The target is a chitinase from Sulfurimonas sp.

Target sequence: MKKVNRATLIEMIKNNVDITDVDTSGITDMSELFEGCMTFNQNISGWDVSNVENMYEMFYECEEFNQDISKWDVSNVKDMSYMLSECVLFSQDISKWDVSSVEDMDDIFRGCEIVEENKPKFNK

Starting nanobody, numbered sequentially along the chain: EVQLQASGGGLVQAGGSLRLSCAASRSINIDNLMGWYRQAPGKQRELVASIIGYDFTMYPDSVKGRFAISRDNAENTVYLQMNSLKPEDTAVYYCNTLSAQGNNFWGQGTQVTVSS

A model of the two together, with the target as the first chain:
């Protein structure tokens, strides 16, 4: 796997190339990464997001996205606001995510099919 | 500041091959993304090949198996080998590099025309 930074990853996404096998471990900011990518549904379950702190609007309006991201280590994420907003098909079980570091959680699941038992438990 | 110069375009028959060159005015960091794009009249510019380092290459399905990007750092040059050319490959071809800060640097284009 080739290690990529945020700028390179954004360009790869714009060009709709295969991003399933890139090494994301060096990225701390994934805000808006797929914002408005309405047909995006590549299998990114293998991404290392353990150093990510910002997921603000990461999948905003990814209307077809429904990949199994339940194994992601999100324990360092501080901002999840709108992360899955308008992901109308998203229904994966992410109830076991460690969201203890999240400080901003506005409207994460607005417009999603995800049921309450599949949502992580936030402290507020 | 880096300047890029693309060359090697021309007129070729369908099924033929061309090799494009993109010479940089100075050394480019090996970890920076470099790419080839094309734009046909009335169409949006599209990626046809990109490379990080010497061997991490990426291609869209439309050219996969026919085009190959490569890099010679000693000459500050990136190449695009285009094989099995089709009339739909006719376009102006541009090379590009992306800095770690996200700044794009574009070369001047070179025309490739594939006749039937």
């Amino acid at each position: 796997m080739k290690k990529v930074n945020r700028a390179t990853l954004i360009e790869m996404i714009k060009n709709n190339v295969d991003i399933t096998d890139v090494d994301t471990s060096g990225i701390t900011d994934m805000s808006e990464l797929f914002e408005g990518c309405m047909t995006f549904n590549q299998n990114i379950s293998g991404w290392d997001v353990s150093n990510v702190e910002n997921m603000y609007e990461m999948f905003y309006e990814c209307e077809e996205f429904n990949q199994d991201i339940s194994k992601w280590d999100v324990s360092n994420v501080k901002d999840m606001s709108y992360m899955l907003s308008e992901c109308v098909l998203f229904s994966q079980d992410i109830s076991k995510w460690d969201v203890s570091s999240v400080e901003d959680m506005d409207d994460i699941f607005r417009g999603c099919e995800i049921v309450e038992e599949n949502k992580p438990k936030f402290n507020k | 500041e880096v300047q890029l110069q693309a060359s090697g375009g021309g007129l070729v028959q369908a099924g033929g091959s061309l090799r494009l060159s993109c010479a940089a005015s100075r050394s480019i960091n090996i970890d920076n993304l470099m790419g080839w794009y094309r734009q046909a009249p009335g169409k949006q510019r599209e990626l046809v090949a990109s490379i990080i380092g010497y061997d991490f290459t990426m291609y869209p399905d439309s050219v996969k198996g026919r085009f190959a990007i490569s890099r010679d750092n000693a000459e500050n040059t990136v190449y695009l080998q285009m094989n099995s050319l089709k009339p739909e490959d006719t376009a102006v071809y541009y090379c590009n590099t992306l800095s770690a800060q996200g700044n794009n640097f574009w070369g001047q284009g070179t025309q490739v025309t594939v006749s039937s």

All structures and binding effects described here are computed, not measured.

The first candidate makes the swaps L33H, F56D, A100F and G102N in the starting binder, which serves as the template. Binder L33 in CDR1 rests on target T8 and E11, and F56 in CDR2 on target K2 and V22. In CDR3, A100 and G102 graze target A7, and A100 also brushes target N5. Bearing these swaps, the binder is predicted to bind less strongly, and no reliable pose emerges. Making two hydrophobic contact residues polar is a plausible cause.

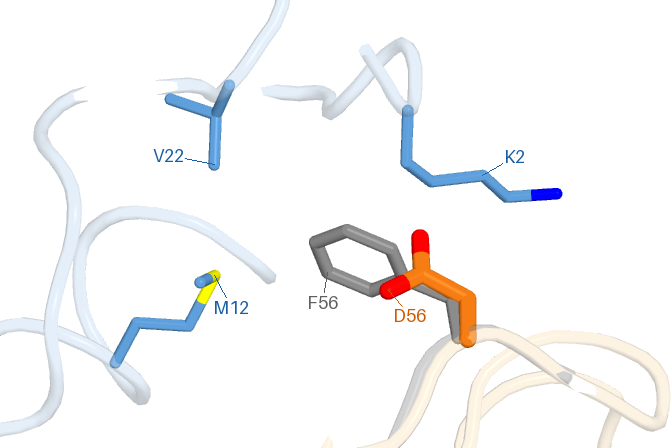
F56D overlaid on the template's pose near target K2, M12 and V22, with the old side chain gray, the new one orange and target residues blue. Only one of the repeated predictions is pictured each time, with dashes for its possible hydrogen bonds; some don't hold up in repeat predictions, and the text doesn't count them.

The next candidate combines I52R, F56S, A100V and G102S. Binder I52, like F56, lies against target K2. According to the prediction, the swaps make the binder worse at holding the target. Its placement is uncertain, but arginine may repel the lysine, and serine lacks the ring's broad surface.

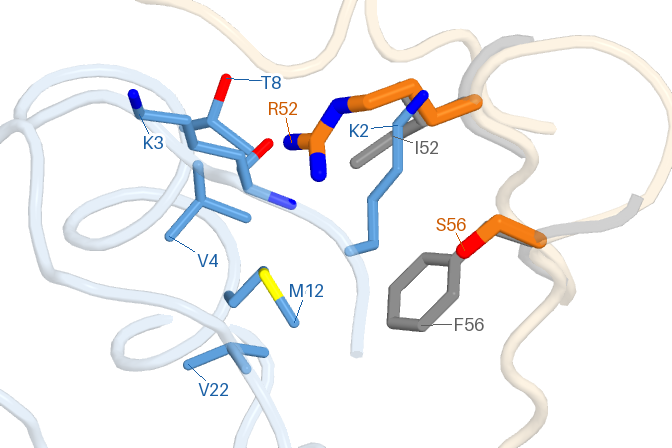
I52R and F56S overlaid on the template's pose near target K2, V4, M12 and V22.

I52V shortens the side chain on target K2, while G102L adds bulk beside target A7. After these swaps, the predicted affinity is lower, with no dependable pose. Lost packing or crowding of CDR3 could each be responsible.

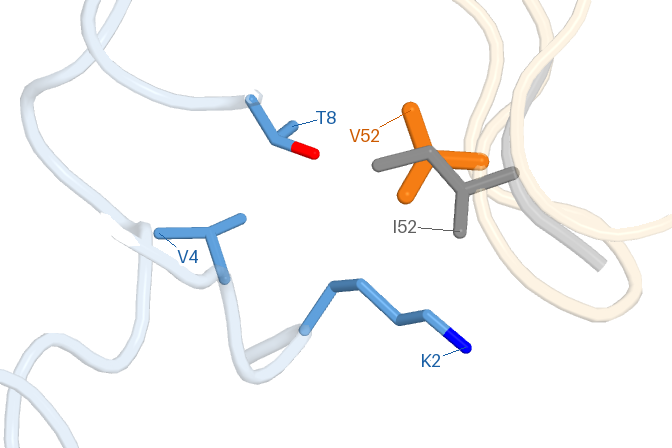
I52V overlaid on the template's pose near target K2, V4 and T8.

D31E, L33N, F56E and L98N come together. Binder D31 forms a salt bridge with target K2, F56 covers the same lysine, and both leucines lean on target E11. With these swaps, the binder is expected to bind less strongly, and it cannot be placed with confidence. Even charged residues have carbon stems, which polar replacements probably cover poorly.

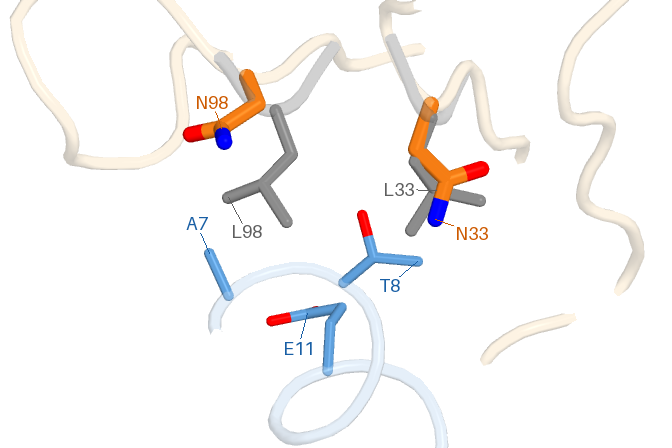
L33N and L98N overlaid on the template's pose near target A7, T8 and E11.

F56A removes the ring lying on target K2 and V22, and G102D puts an acid near target A7. The prediction is that the pair weakens the binder's hold. No clear pose is available, though the missing aromatic surface is a likely cost.

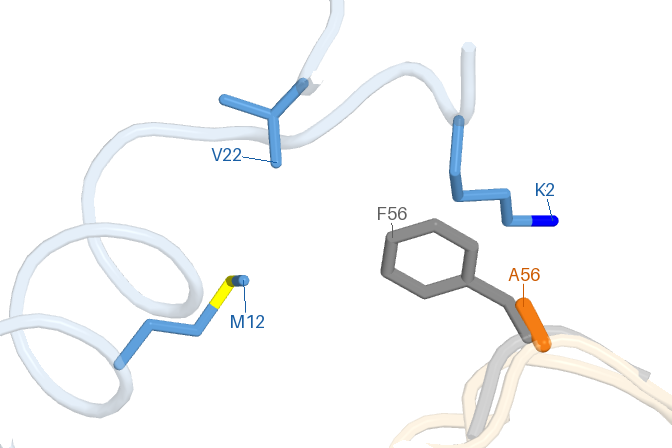
F56A overlaid on the template's pose near target K2, M12 and V22.

Still on the starting template, S99T and A100P alter CDR3 residues that skim target A7 and, for A100, target N5. After these swaps, the computed affinity is higher, and the candidate becomes the template. The new residues touch the target just as lightly. Elsewhere, binder I52 gains contact with target T8, while D31 loses its salt bridge to target K2. The contacts do not clearly explain the gain, but proline and branched threonine may steady the loop.

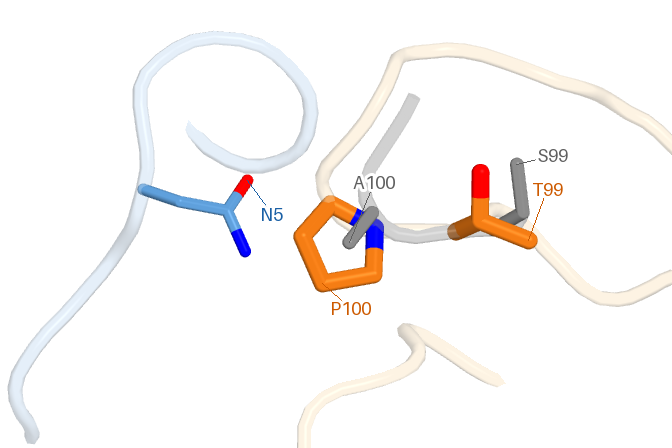
A100P and S99T beside target N5.

L33N and F56I replace the leucine on target T8 and E11 and the ring on target K2. Bearing both, the binder is predicted to bind far less strongly and has no trustworthy pose. Asparagine is close to leucine in size, so its polarity may be the trouble, as may the loss of the flat ring.

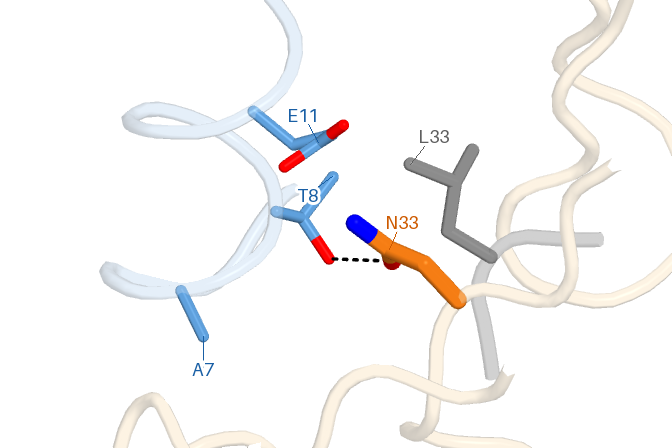
L33N beside target A7, T8 and E11.

L33P and F56Y change the same contact residues. According to the prediction, they make the binder much worse at holding the target, and its position is unresolved. Tyrosine keeps the ring but adds a hydroxyl that needs room, while proline removes a backbone hydrogen-bond donor and may distort the end of CDR1. Either could be at fault.

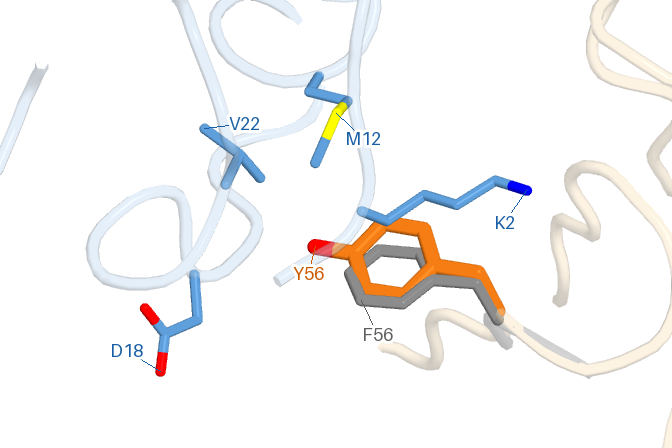
F56Y overlaid on the template's pose near target K2, M12, D18 and V22.

Another candidate carries M34R, I52L, M58I and P100A. Binder M34 has no lasting target contact, I52 meets target K2 and T8, M58 meets target M12, and P100 grazes target N5 and A7. After the swaps, the modelled affinity is far lower, without a reliable pose. Position 34 probably points into the nanobody's core, where a charged arginine could disturb the fold, although its effect is not isolated.

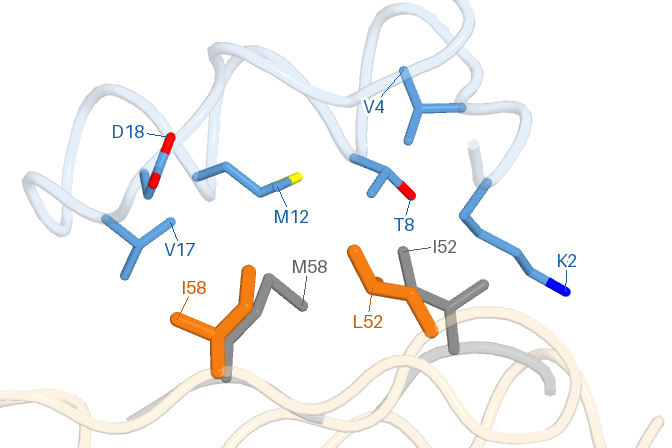
I52L and M58I overlaid on the template's pose near target K2, T8, M12 and V17.

M58I is next paired with G102A, changing the methionine on target M12 and the glycine near target A7. Carrying this pair, the binder is predicted to bind more strongly, and both swaps enter the template. Binder I58 reaches target V17 as well as M12, P100 settles against target N5, and A102 remains peripheral. Branched isoleucine may fit this hydrophobic patch better, and alanine may stiffen CDR3.

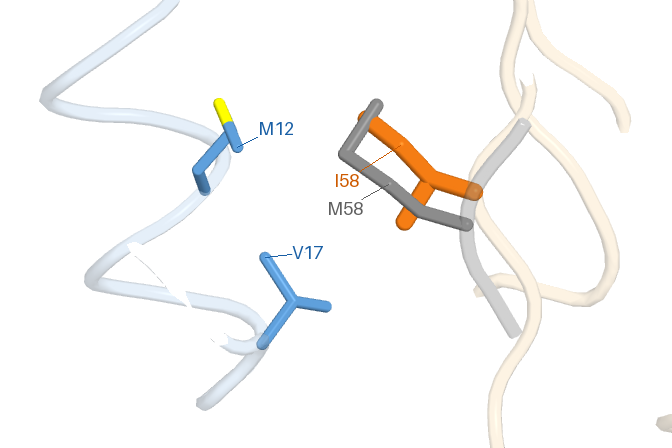
M58I beside target M12 and V17.

N103R and N104R replace CDR3 asparagines that make no persistent contact with the target. By prediction, they leave the binder worse at holding it. Binder R104 forms a salt bridge with target E11, while R103 finds no steady partner. The new contact does not account for the loss, which might reflect repulsion between adjacent arginines.

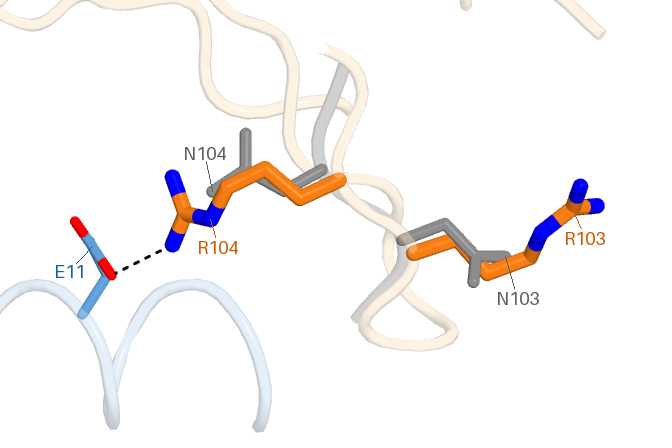
N104R and N103R with target E11.

I30D changes a CDR1 residue without a regular target partner, and I52L reshapes the side chain on target K2 and T8. After these swaps, the expected affinity is about the same, so the template stays. Binder L52 keeps target K2 but loses T8, and F56 picks up target M12. These shifts may roughly cancel.

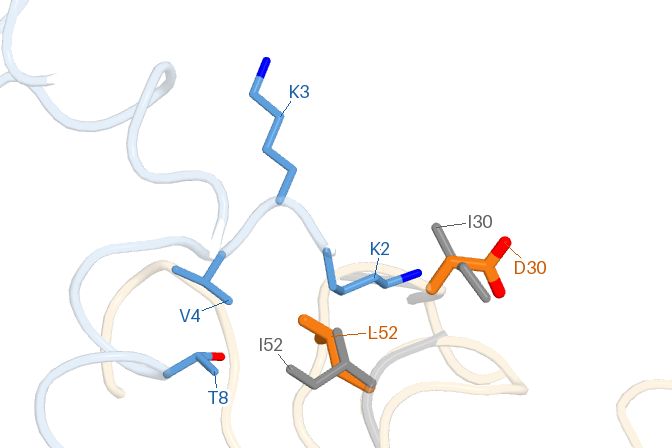
I52L and I30D with target K2, K3, V4 and T8.

I30D and I52L return alongside N29P and N104R. Of the old residues, only I52 steadily touches the target, at K2 and T8. Bearing all four swaps, the binder is predicted to bind more strongly and becomes the template. Binder L52 lies against target K2 and V4, D55 gains a salt bridge to target K2, and F56 adds target M12. Binder R104 pairs with target E11, though close to the positive target K14.

Neither P29 nor D30 holds the target directly. Comparison with the previous candidate points to N29P, N104R or both in this setting. Proline may organize CDR1, and arginine may serve better without another beside it.

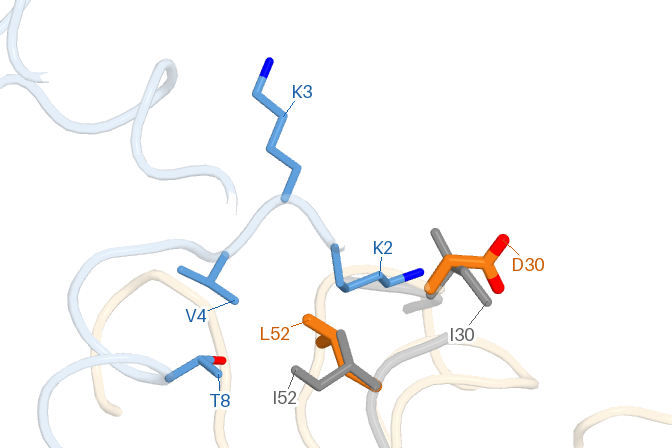
I52L and I30D near target K2, K3, V4 and T8.

D55I and F56L replace the acid paired with target K2 and the ring on target K2 and M12. According to the prediction, they make the binder far worse at holding the target. Binder I55 has no stable contact, and L98 loses its packing against target E11, although L56 retains the ring's partners. The lost salt bridge is a likely cause, and leucine may also cover the site less fully.

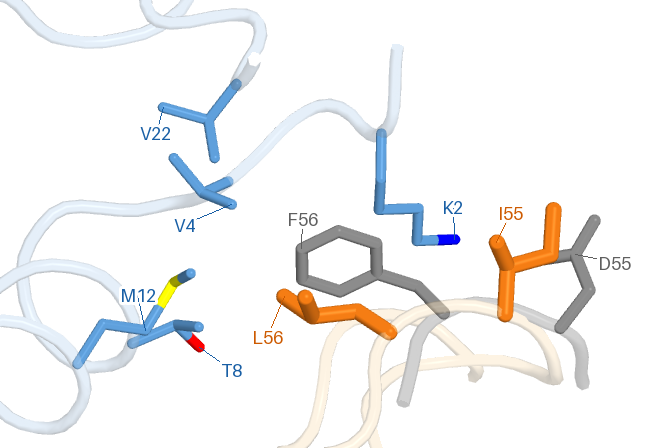
F56L and D55I beside target K2, M12 and V22.

L52G, G53A, F56L and R104L follow. Binder L52 and F56 both press on target K2, G53 brushes it, and R104 pairs with target E11. After these swaps, the computed affinity is much lower, and the pose is uncertain. Thinning the CDR2 surface while removing the CDR3 charge plausibly loosens both loops' grip.

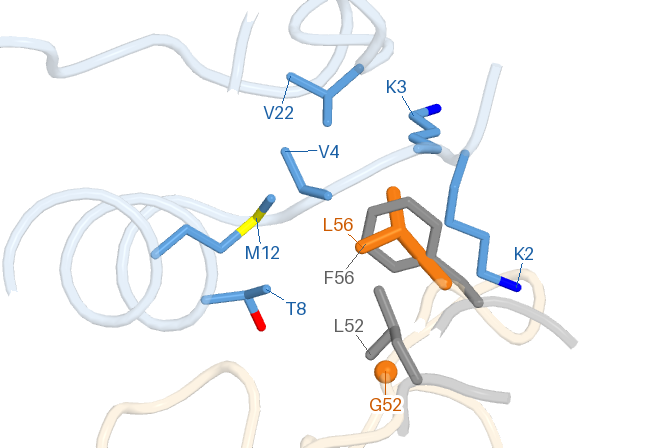
F56L and L52G overlaid on the template's pose near target K2, V4 and M12.

D31E and L98H alter an aspartate linked to target N5 by a backbone hydrogen bond and a leucine resting on target A7 and E11. With these swaps, the binder is expected to bind far less strongly, and no convincing pose is found. A rigid, polar histidine may fit poorly against the target helix, though the longer glutamate could contribute.

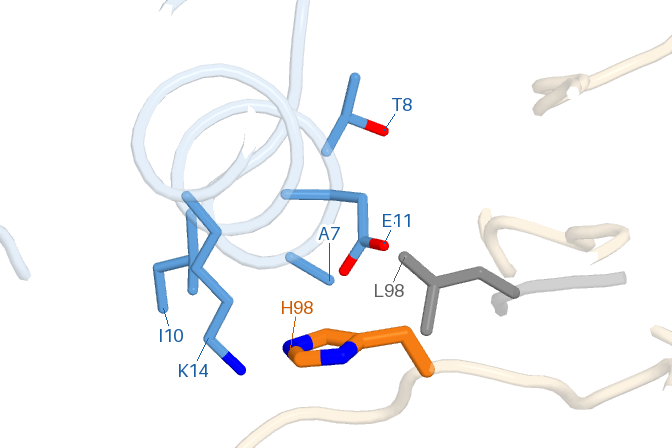
L98H beside target A7, T8, E11 and K14.

L98I and P100E change that leucine and the proline lying on target N5. The prediction is that they make the binder worse at holding the target. Binder I98 keeps target E11 but loses A7, while E100 still meets target N5. Branching nearer the backbone may limit the reach of position 98, and losing proline may relax the loop.

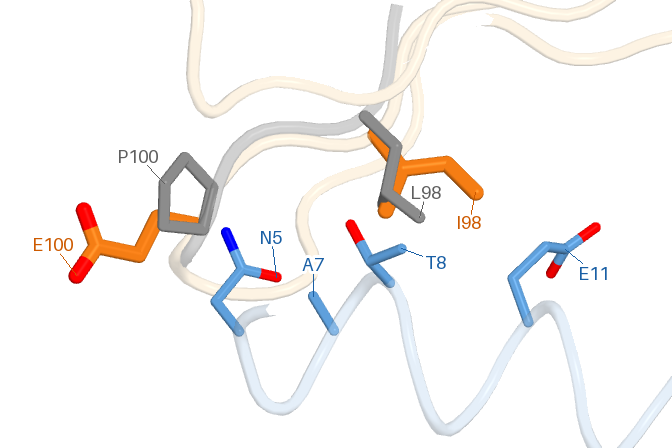
L98I and P100E beside target N5, A7, T8 and E11.

The best design carries N29P, I30D, I52L, M58I, S99T, A100P, G102A and N104R. It is predicted to bind far better than the start, with a confidently modelled interface.

Final sequence: EVQLQASGGGLVQAGGSLRLSCAASRSIPDDNLMGWYRQAPGKQRELVASILGYDFTIYPDSVKGRFAISRDNAENTVYLQMNSLKPEDTAVYYCNTLTPQANRFWGQGTQVTVSS

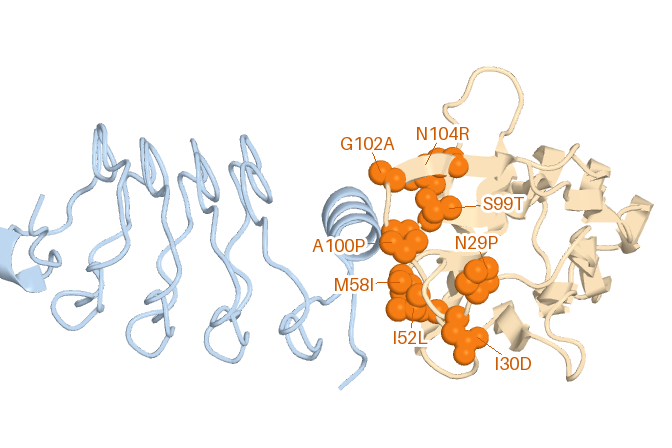
The whole final complex, with the target pale blue, the binder pale orange and side chains that differ from the start as orange spheres.

The predictions favor a hydrophobic binder surface with a few well-placed polar partners. Leucines at binder positions 33 and 98 cover the target helix around A7, T8 and E11. In CDR2, leucine at 52 meets target K2 and V4, phenylalanine at 56 meets target K2 and M12, and isoleucine at 58 meets target M12 and V17. An acid at binder position 55 complements target K2, and arginine at 104 complements target E11. Binder D31 and P100 engage target N5, while in the framework Y37 hydrogen-bonds to target E11 and L47 rests on target N15.

Because the swaps come in groups, preferences at single positions remain inferences. The predictions disfavor candidates with polar residues at binder positions 33 or 98, small or positive residues at 52, any tested replacement of F56, loss of D55 or P100, arginine at 34, or arginines at both 103 and 104. They favor keeping the hydrophobic contacts, refining their shape, and pairing the target's charges from the surrounding loops.